# Exploring a minibinder interface with an HPt domain-containing protein

Our target was an HPt domain-containing protein from Cyanophyceae.

Target sequence: MARIEDSGDISLAEFINNHPEFNDLPILDLEVFQDLRLSIDDDLMFSDLVTIYLNSAETLIDEIQIALNNQDVGKFSISCHSLKSTSASIGARKLSYLCKFLEKTSKTGGFNNISIGYFYLIIKEYDQAIAKIQTNVISFMSSPPL

Starting binder sequence: RFLRLLMFILDLFLDFRRSPDDDERGDREFRLLFRIFKRFKRRFKDNPPILPIFDFVDDNFDPFFHPDFGDSPDDVIDKFDDILDFIVEFD

Backbone model:
């Protein structure tokens, strides 16, 4: 069982301790992801939409870092809100949960309870979501034609 | 099911409005997103019983909401109207 106390980040340790449900969320909710795929009904177009999401998420994460560095609570909150919403829609539930928490926390207390460790956690969850999404898209595109 | 796809598309369009872009990648991705939206909309034209979903959304999501300050159904309508206006000018 990994301990968080070695990070030196008390705020992040409290998040993990107070939000045990976070560990139980899927990195990618396959039911949500597949429902989106079926709604568009065109795997090439779905793959394009996924690519647009991934590029948008990358830009939002860059904006979150810049806002944290500039101590810009408004920009941080807006960027977290945007990433929360698109991540929820594609099924990236851990990433969406984290962004929802950070949006809410920044609105109530600014950066008082938000350390750089949270940004590194966003990066981790985004990288994990990319891996899951790409594996599923590659599987669709590599399958024999229907 | 279609509402989730519509919301996803609208949220992605908003990202382009926040950072209307300065580079060729952003413009290409917007054109691609626009093309996806047109195909989604065209699919409804060929299935008349589904077309009222757009009218329903327009008629029923009018509590006020602004994306900079929180979530509300009215923001869905504003996003949609803004996207339609932008698409018309772009096309």
């Amino acid at each position: 069982m990994a301990r968080i106390e070695d990070s030196g980040d008390i705020s992040l340790a409290e998040f993990i301790n107070n939000h045990p449900e976070f560990n139980d969320l899927p990195i990618l909710d396959l039911e949500v992801f597949q429902d989106l795929r079926l709604s568009i009904d065109d795997d090439l177009m779905f793959s394009d939409l996924v690519t647009i999401y991934l590029n948008s998420a990358e830009t939002l994460i860059d904006e979150i870092q810049i806002a944290l560095n500039n101590q810009d609570v408004g920009k941080f909150s807006i960027s977290c809100h945007s990433l929360k919403s698109t991540s929820a829609s594609i099924g990236a539930r851990k990433l969406s949960y984290l962004c929802k928490f950070l949006e809410k926390t920044s609105k109530t207390g600014g950066f008082n309870n938000i350390s750089i460790g949270y940004f590194y956690l966003i990066i981790k969850e985004y990288d994990q979501a990319i891996a899951k999404i790409q594996t599923n898209v590659i599987s669709f595109m590599s399958s024999p034609p229907l | 099911r279609f509402l989730r796809l519509l919301m996803f598309i609208l949220d992605l369009f908003l990202d382009f409005r926040r950072s209307p872009d300065d580079d060729e990648r952003g413009d290409r991705e917007f054109r691609l997103l626009f093309r996806i939206f047109k195909r989604f909309k065209r699919r409804f034209k060929d299935n008349p019983p589904i077309l009222p979903i757009f009218d329903f959304v327009d008629d029923n999501f009018d509590p006020f909401f602004h994306p900079d300050f929180g979530d509300s159904p009215d923001d869905v309508i504003d996003k949609f109207d803004d996207i339609l206006d932008f698409i018309v000018e772009f096309d």

All structures and outcomes here were computed, not measured, with each effect judged by comparing predicted interfaces.

## Round 1: D11Q

We begin with D11Q, in the binder's first helix, which was predicted to be harmless. The aspartate had only grazed target S85 and T86. The longer, neutral glutamine settled against both, and binder D15 picked up a hydrogen bond to target S82. That closer fit brought no clear gain, so the starting design remained the baseline.

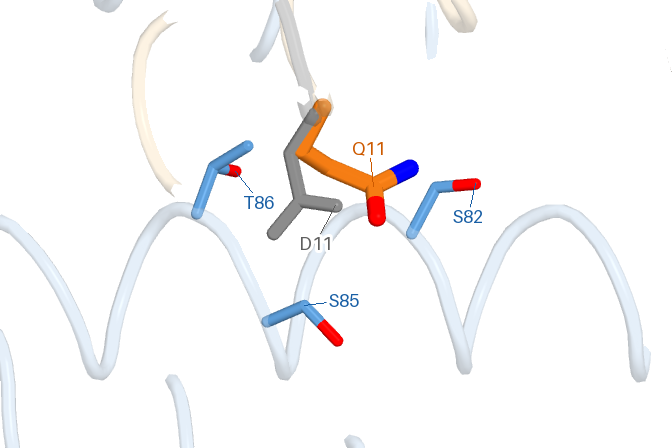
D11Q near target S82, S85 and T86, with the old side chain in gray, the new one in orange and target residues in blue. Dashes in these pictures mark polar contacts in a single prediction; the description keeps to bonds found in a majority of the models.

## Round 2: L33I

L33I, in the second helix, was predicted to be harmful and was dropped. Leucine had rested against target I52, and with isoleucine the binder could no longer be placed reliably. The two side chains are the same size, but isoleucine branches closer to the backbone, so shape probably mattered here.

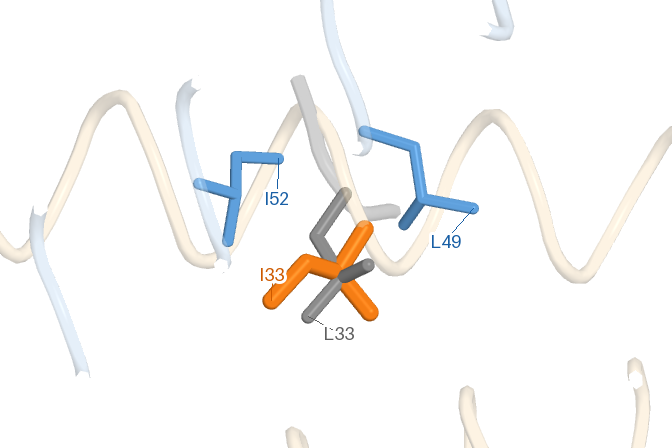
L33I beside target L49 and I52.

## Round 3: R4M/L32F

With R4M/L32F, computed binding went down, and the baseline stood. Binder R4, in the first helix, had formed a salt bridge with target D35, while L32, in the second, had lain against target D48 and I52. The variant gave no dependable arrangement to inspect. Methionine cannot make a salt bridge and phenylalanine may have been too bulky, but we cannot separate the two effects.

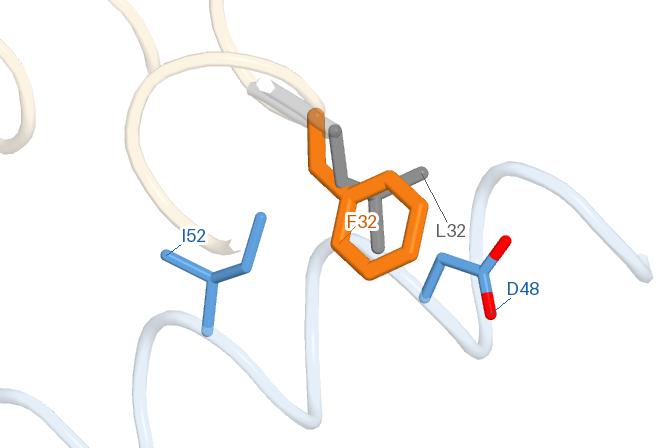
L32F beside target D48 and I52.

## Round 4: R1W/R18S/R43K

R1W/R18S/R43K was predicted to destabilize the complex and was set aside. At the binder's N-terminus, R1 had made a salt bridge with target D35 and a backbone hydrogen bond to S39. Binder R18, in the first helix, had paired with target E63, leaned on I78 and hydrogen-bonded to S79, although it sat near the positive K75. Binder R43, in the second helix, had only skimmed the target.

The new complex was too uncertain to read. Losing the long, charged R18 side chain was a plausible cost, but no change was tested alone.

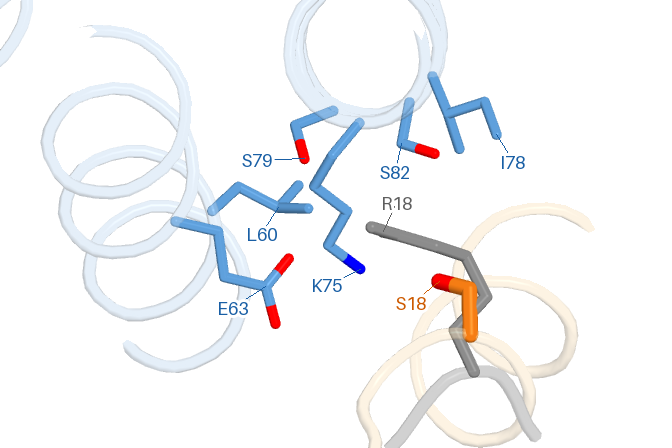
R18S with target E63, K75, I78 and S79 among its neighbors.

## Round 5: D11Q/D15N/R39H

D11Q/D15N/R39H was predicted to boost binding and became the baseline. In the binder's first helix, Q11 lay against target S85 and hydrogen-bonded to S89, while N15 kept the aspartate's hydrogen bond to target S56. In the second helix, H39 stayed against target M45 but gave up the arginine's salt bridge with D42. Binder R18 also gained a hydrogen bond to target S82.

Remember that D11Q alone had made no clear difference, so the gain seemed to need at least one companion. Perhaps neutral amides suited this hydroxyl-rich patch better than carboxylates, which are costly to remove from water.

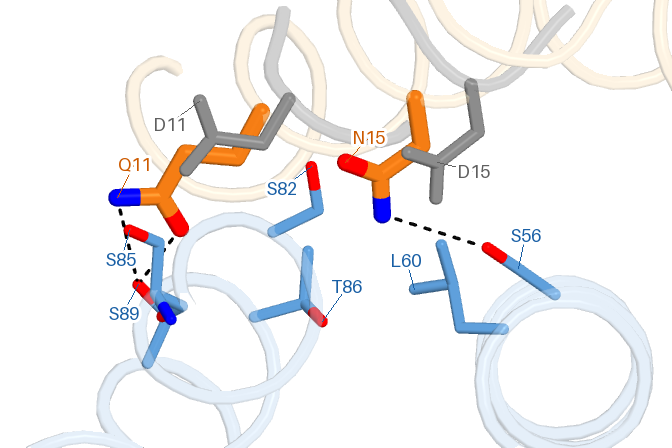
D11Q and D15N facing target S56, S82, S85, T86 and S89.

## Round 6: F64A

F64A, in a binder loop, was predicted to be helpful and was carried forward. Neither side chain kept up any contact with the target. Elsewhere, binder R43 gained a hydrogen bond to the backbone of target I40, and binder R18 lost its contacts with target I78 and S82. These shifts offered no clear explanation for the gain.

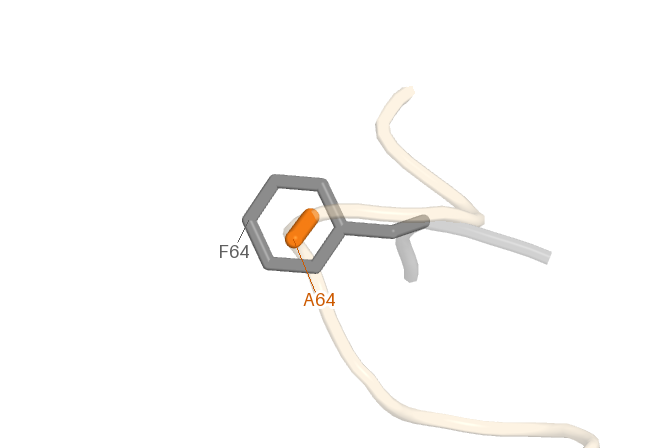
F64A, with no target residue close enough to be drawn.

## Round 7: R1S

Computed binding went up with R1S, which joined the baseline. The terminal arginine had rested on target D35 and S39, with a salt bridge to the former and a backbone hydrogen bond to the latter. Serine bonded to both through its backbone. Meanwhile, binder E29 came to rest on target I52, and binder R43 lost a salt bridge with target D41. A smaller side chain may have let the end of the chain sit more snugly.

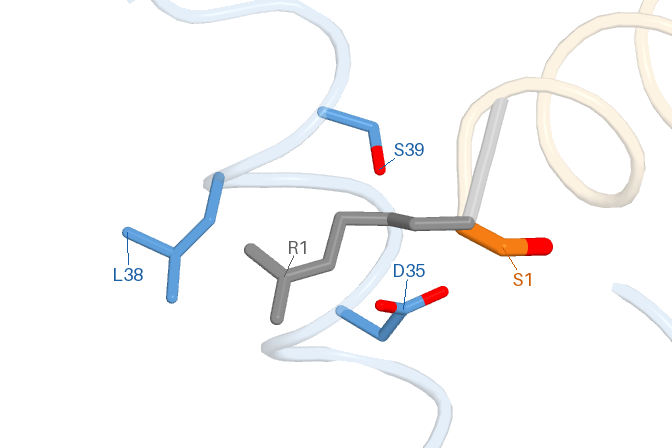
R1S beside target D35, L38 and S39.

## Round 8: F54L/V57A

F54L/V57A, in the third helix, was predicted to stabilize the complex, and both changes were kept. Neither position engaged the target consistently, before or after. Yet binder N15 gained a hydrogen bond to target T86, and binder F40 settled onto target I40 and M45, while binder R43 lost its bond to the target I40 backbone. Smaller side chains may have adjusted how the binder's helices sat together, though neither change could be credited alone.

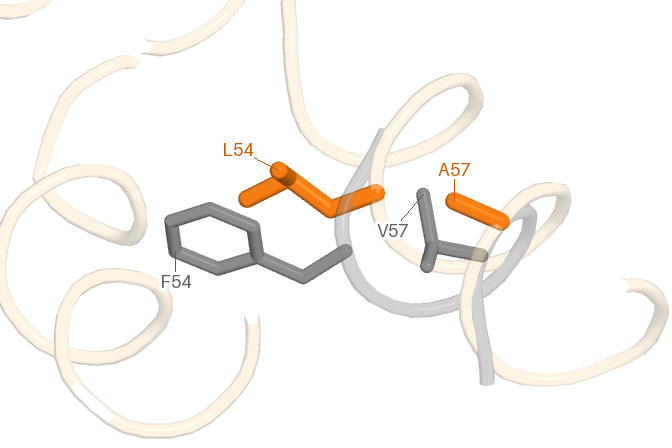
F54L and V57A, with no target residue near enough to appear.

## Round 9: F16Y

F16Y, in the first helix, was predicted to diminish binding, so phenylalanine stayed. Its ring had pressed against target I52, whereas tyrosine only brushed that residue. The salt bridge from binder R4 to target D35 also disappeared. The added hydroxyl may have been awkward to fit beside this nonpolar surface.

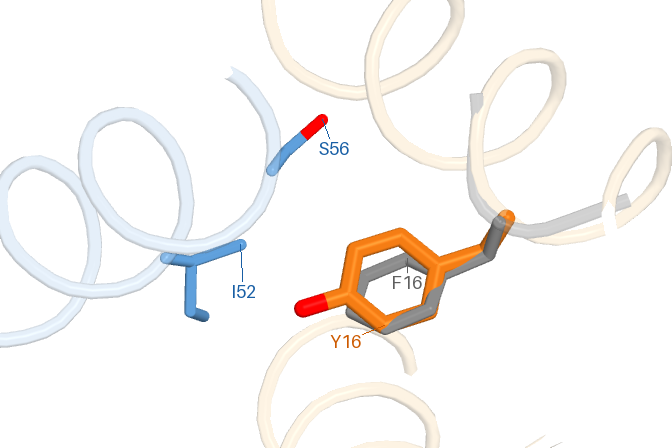
F16Y near target I52 and S56.

## Round 10: F16Y/I50V

The pair F16Y/I50V was predicted to be harmful, leaving the baseline as it was. This time, tyrosine lost the contact with target I52 and found no lasting replacement. Binder position 50, in the third helix, had no regular target partner as either residue. Trimming it evidently did not rescue the tyrosine.

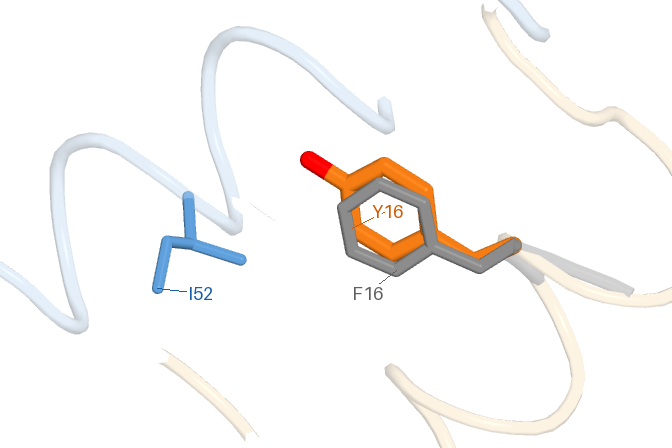
F16Y shown with target I52.

## Round 11: F2P

F2P sent computed binding down and was not kept. At the start of the first helix, phenylalanine had lain against target S39, which proline hardly reached. Binder N15 also lost its bond to target T86, binder R25 its salt bridge with target E58, and binder F40 its contact with target I40. Proline restricts the backbone, so it may have shifted the helix as well as removing contact surface.

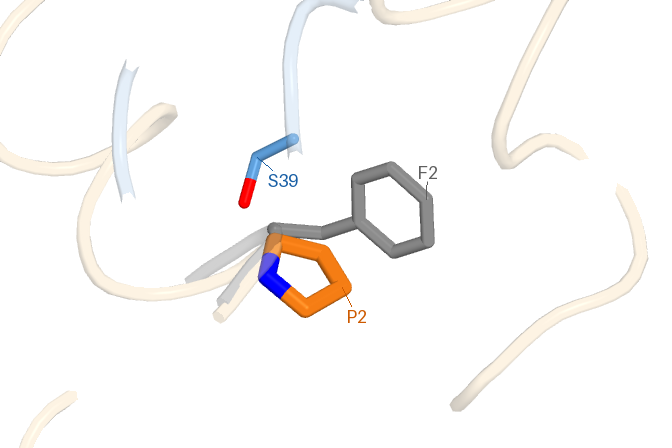
F2P beside target S39.

## Round 12: E29I/D81I/D85E

E29I/D81I/D85E was predicted to destabilize the complex and was discarded. In the second helix, I29 still touched target I52 and N55 but lacked the glutamate's hydrogen bond to N55. In the fourth helix, binder D81 and D85 had both hydrogen-bonded to target H81, and neither replacement held on.

Binder N15 gained bonds to target S82, and binder I36 reached target D48, but binder R4 and R25 lost their salt bridges. The polar losses probably outweighed the gains, though each change's share remained unknown.

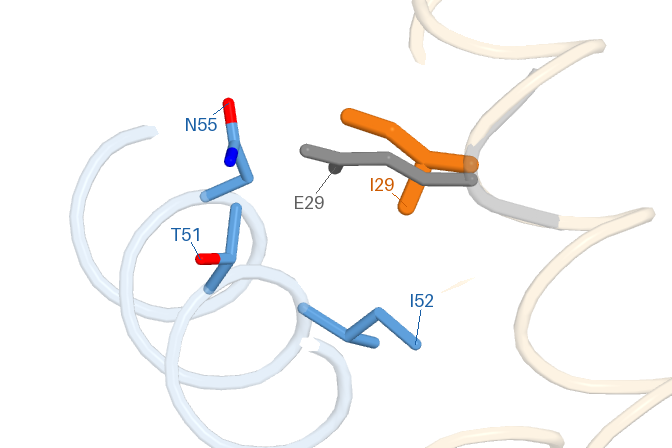
E29I near target T51, I52 and N55.

## Round 13: D81N

On its own, D81N was predicted to diminish binding, and aspartate remained. It had nestled against target H81 with a hydrogen bond, whereas asparagine made only glancing contact. Binder N15 lost its bond to target T86, while binder R18 gained one to target S82. Because the old and new side chains are close in size, the histidine may have preferred a negative partner.

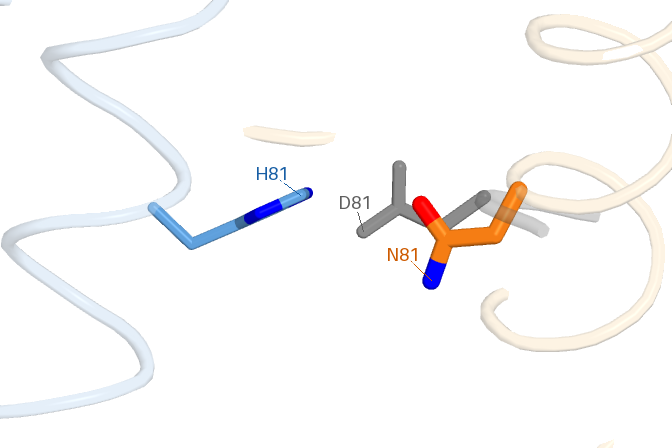
D81N beside target H81.

## Round 14: R25K/F40V

For R25K/F40V, both in the second helix, computed binding went down and the baseline held. Binder R25 had lain along target N55 and paired with E58, but lysine lost that salt bridge and scarcely met N55. Valine gave up the phenylalanine's contacts with target I40 and M45, and binder N15 lost its bond to target T86. Both changes kept the general chemistry while shortening the reach, and either could have been responsible.

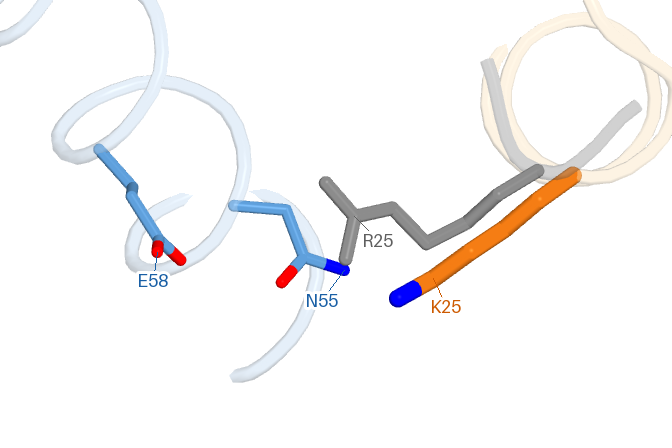
R25K near target N55 and E58.

## Round 15: D81Q

D81Q was predicted to be harmful and was left behind. Glutamine lost the aspartate's hydrogen bond and merely grazed target H81. The links from binder R4 to target D35 and from binder N15 to target T86 went too. As with asparagine, a neutral amide did not stand in for the acid, supporting the idea that charge mattered here.

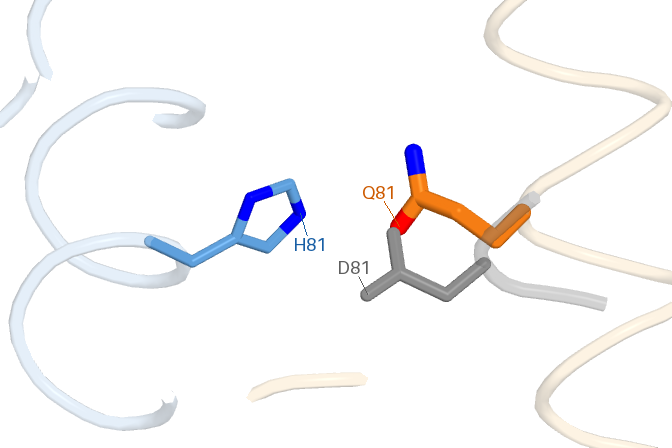
D81Q beside target H81.

## Round 16: L12Y

L12Y was predicted to destabilize the complex severely, so leucine stayed. From the middle of the first helix, it had fitted against target I52, Y53 and T86. With tyrosine, no trustworthy placement of the binder emerged. That site probably had too little room for a large ring with a polar tip.

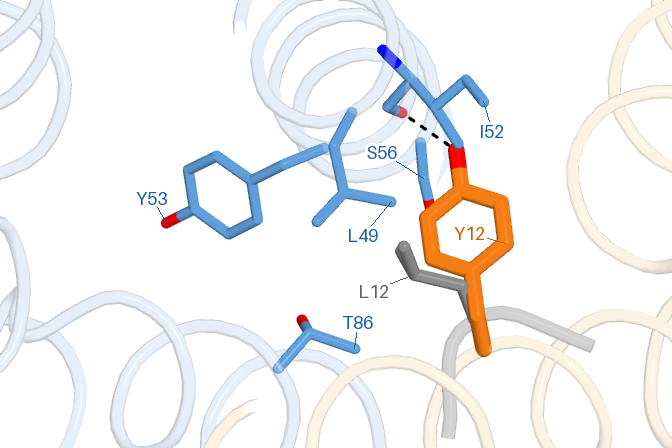
L12Y among target L49, I52, Y53, S56 and T86.

## Round 17: L5Q/R18E

Computed binding went down sharply with L5Q/R18E, and neither first-helix change was kept. Leucine had rested on target S39 and I40, while glutamine hydrogen-bonded to target D35 and S39 and touched L36. Binder R18 had made a backbone hydrogen bond to target K75 and leaned on I78, but glutamate retained only a faint touch of I78.

Binder Q11 and H39 gained contacts, but binder S1 lost its hydrogen bonds and R4 its salt bridge. Glutamine may have competed with S1 and R4 for their partners, and glutamate may have been repelled by target E63. We cannot tell which change mattered more.

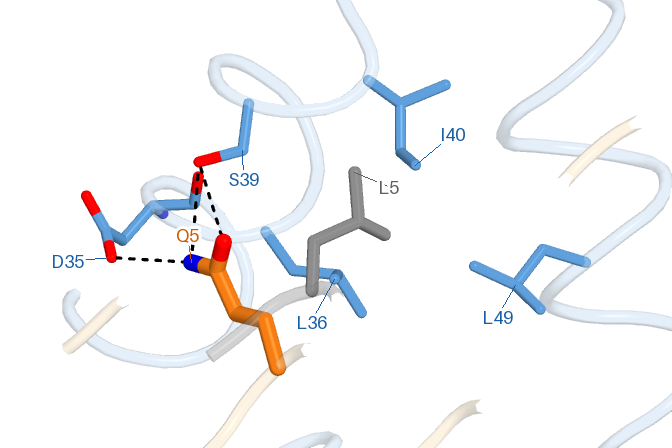
L5Q among target D35, L36, S39 and I40.

## The best design and what this target wanted

The best design was the baseline from round 8, carrying R1S/D11Q/D15N/R39H/F54L/V57A/F64A. Its computed binding was far above that of the starting design, and its interface was predicted with confidence.

Final binder sequence: SFLRLLMFILQLFLNFRRSPDDDERGDREFRLLFRIFKHFKRRFKDNPPILPILDFADDNFDPAFHPDFGDSPDDVIDKFDDILDFIVEFD

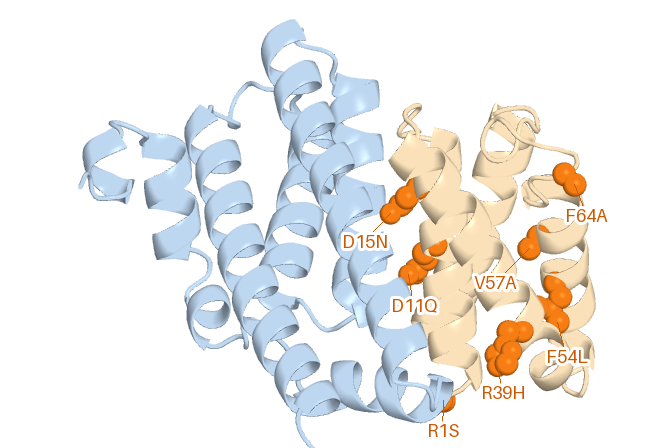
The whole final complex, with the target in pale blue, the binder in pale orange and side chains that differ from the start as orange spheres.

So what should we take away? The predictions favored a nonpolar center built from the binder's first two helices. Binder F8, never varied, sat among target L36, L49, Y53 and I90. Binder L12, F16, L32 and L33 surrounded target I52, while binder L5, I36, H39 and F40 covered the patch around target I40 and M45.

Around that center, the favored design placed a small serine at position 1, its backbone bonded to target D35 and S39, and neutral amides at 11 and 15 facing target serines and a threonine. Binder R4 and R25 reached the target's acidic D35 and E58, binder R18 lay on target I78, and binder E29 bonded to target N55. Binder D81 and D85 met target H81, with the clearest evidence for aspartate at 81. Smaller side chains away from the interface, at 64 and at 54 and 57 together, were also favored, presumably through indirect effects.

The predictions argued against tyrosine at binder position 16 and especially 12, isoleucine at 33, proline at 2 and neutral amides at 81. From combined changes only, they also warned against shortening R25 and F40, and against making L5 polar while reversing the charge of R18.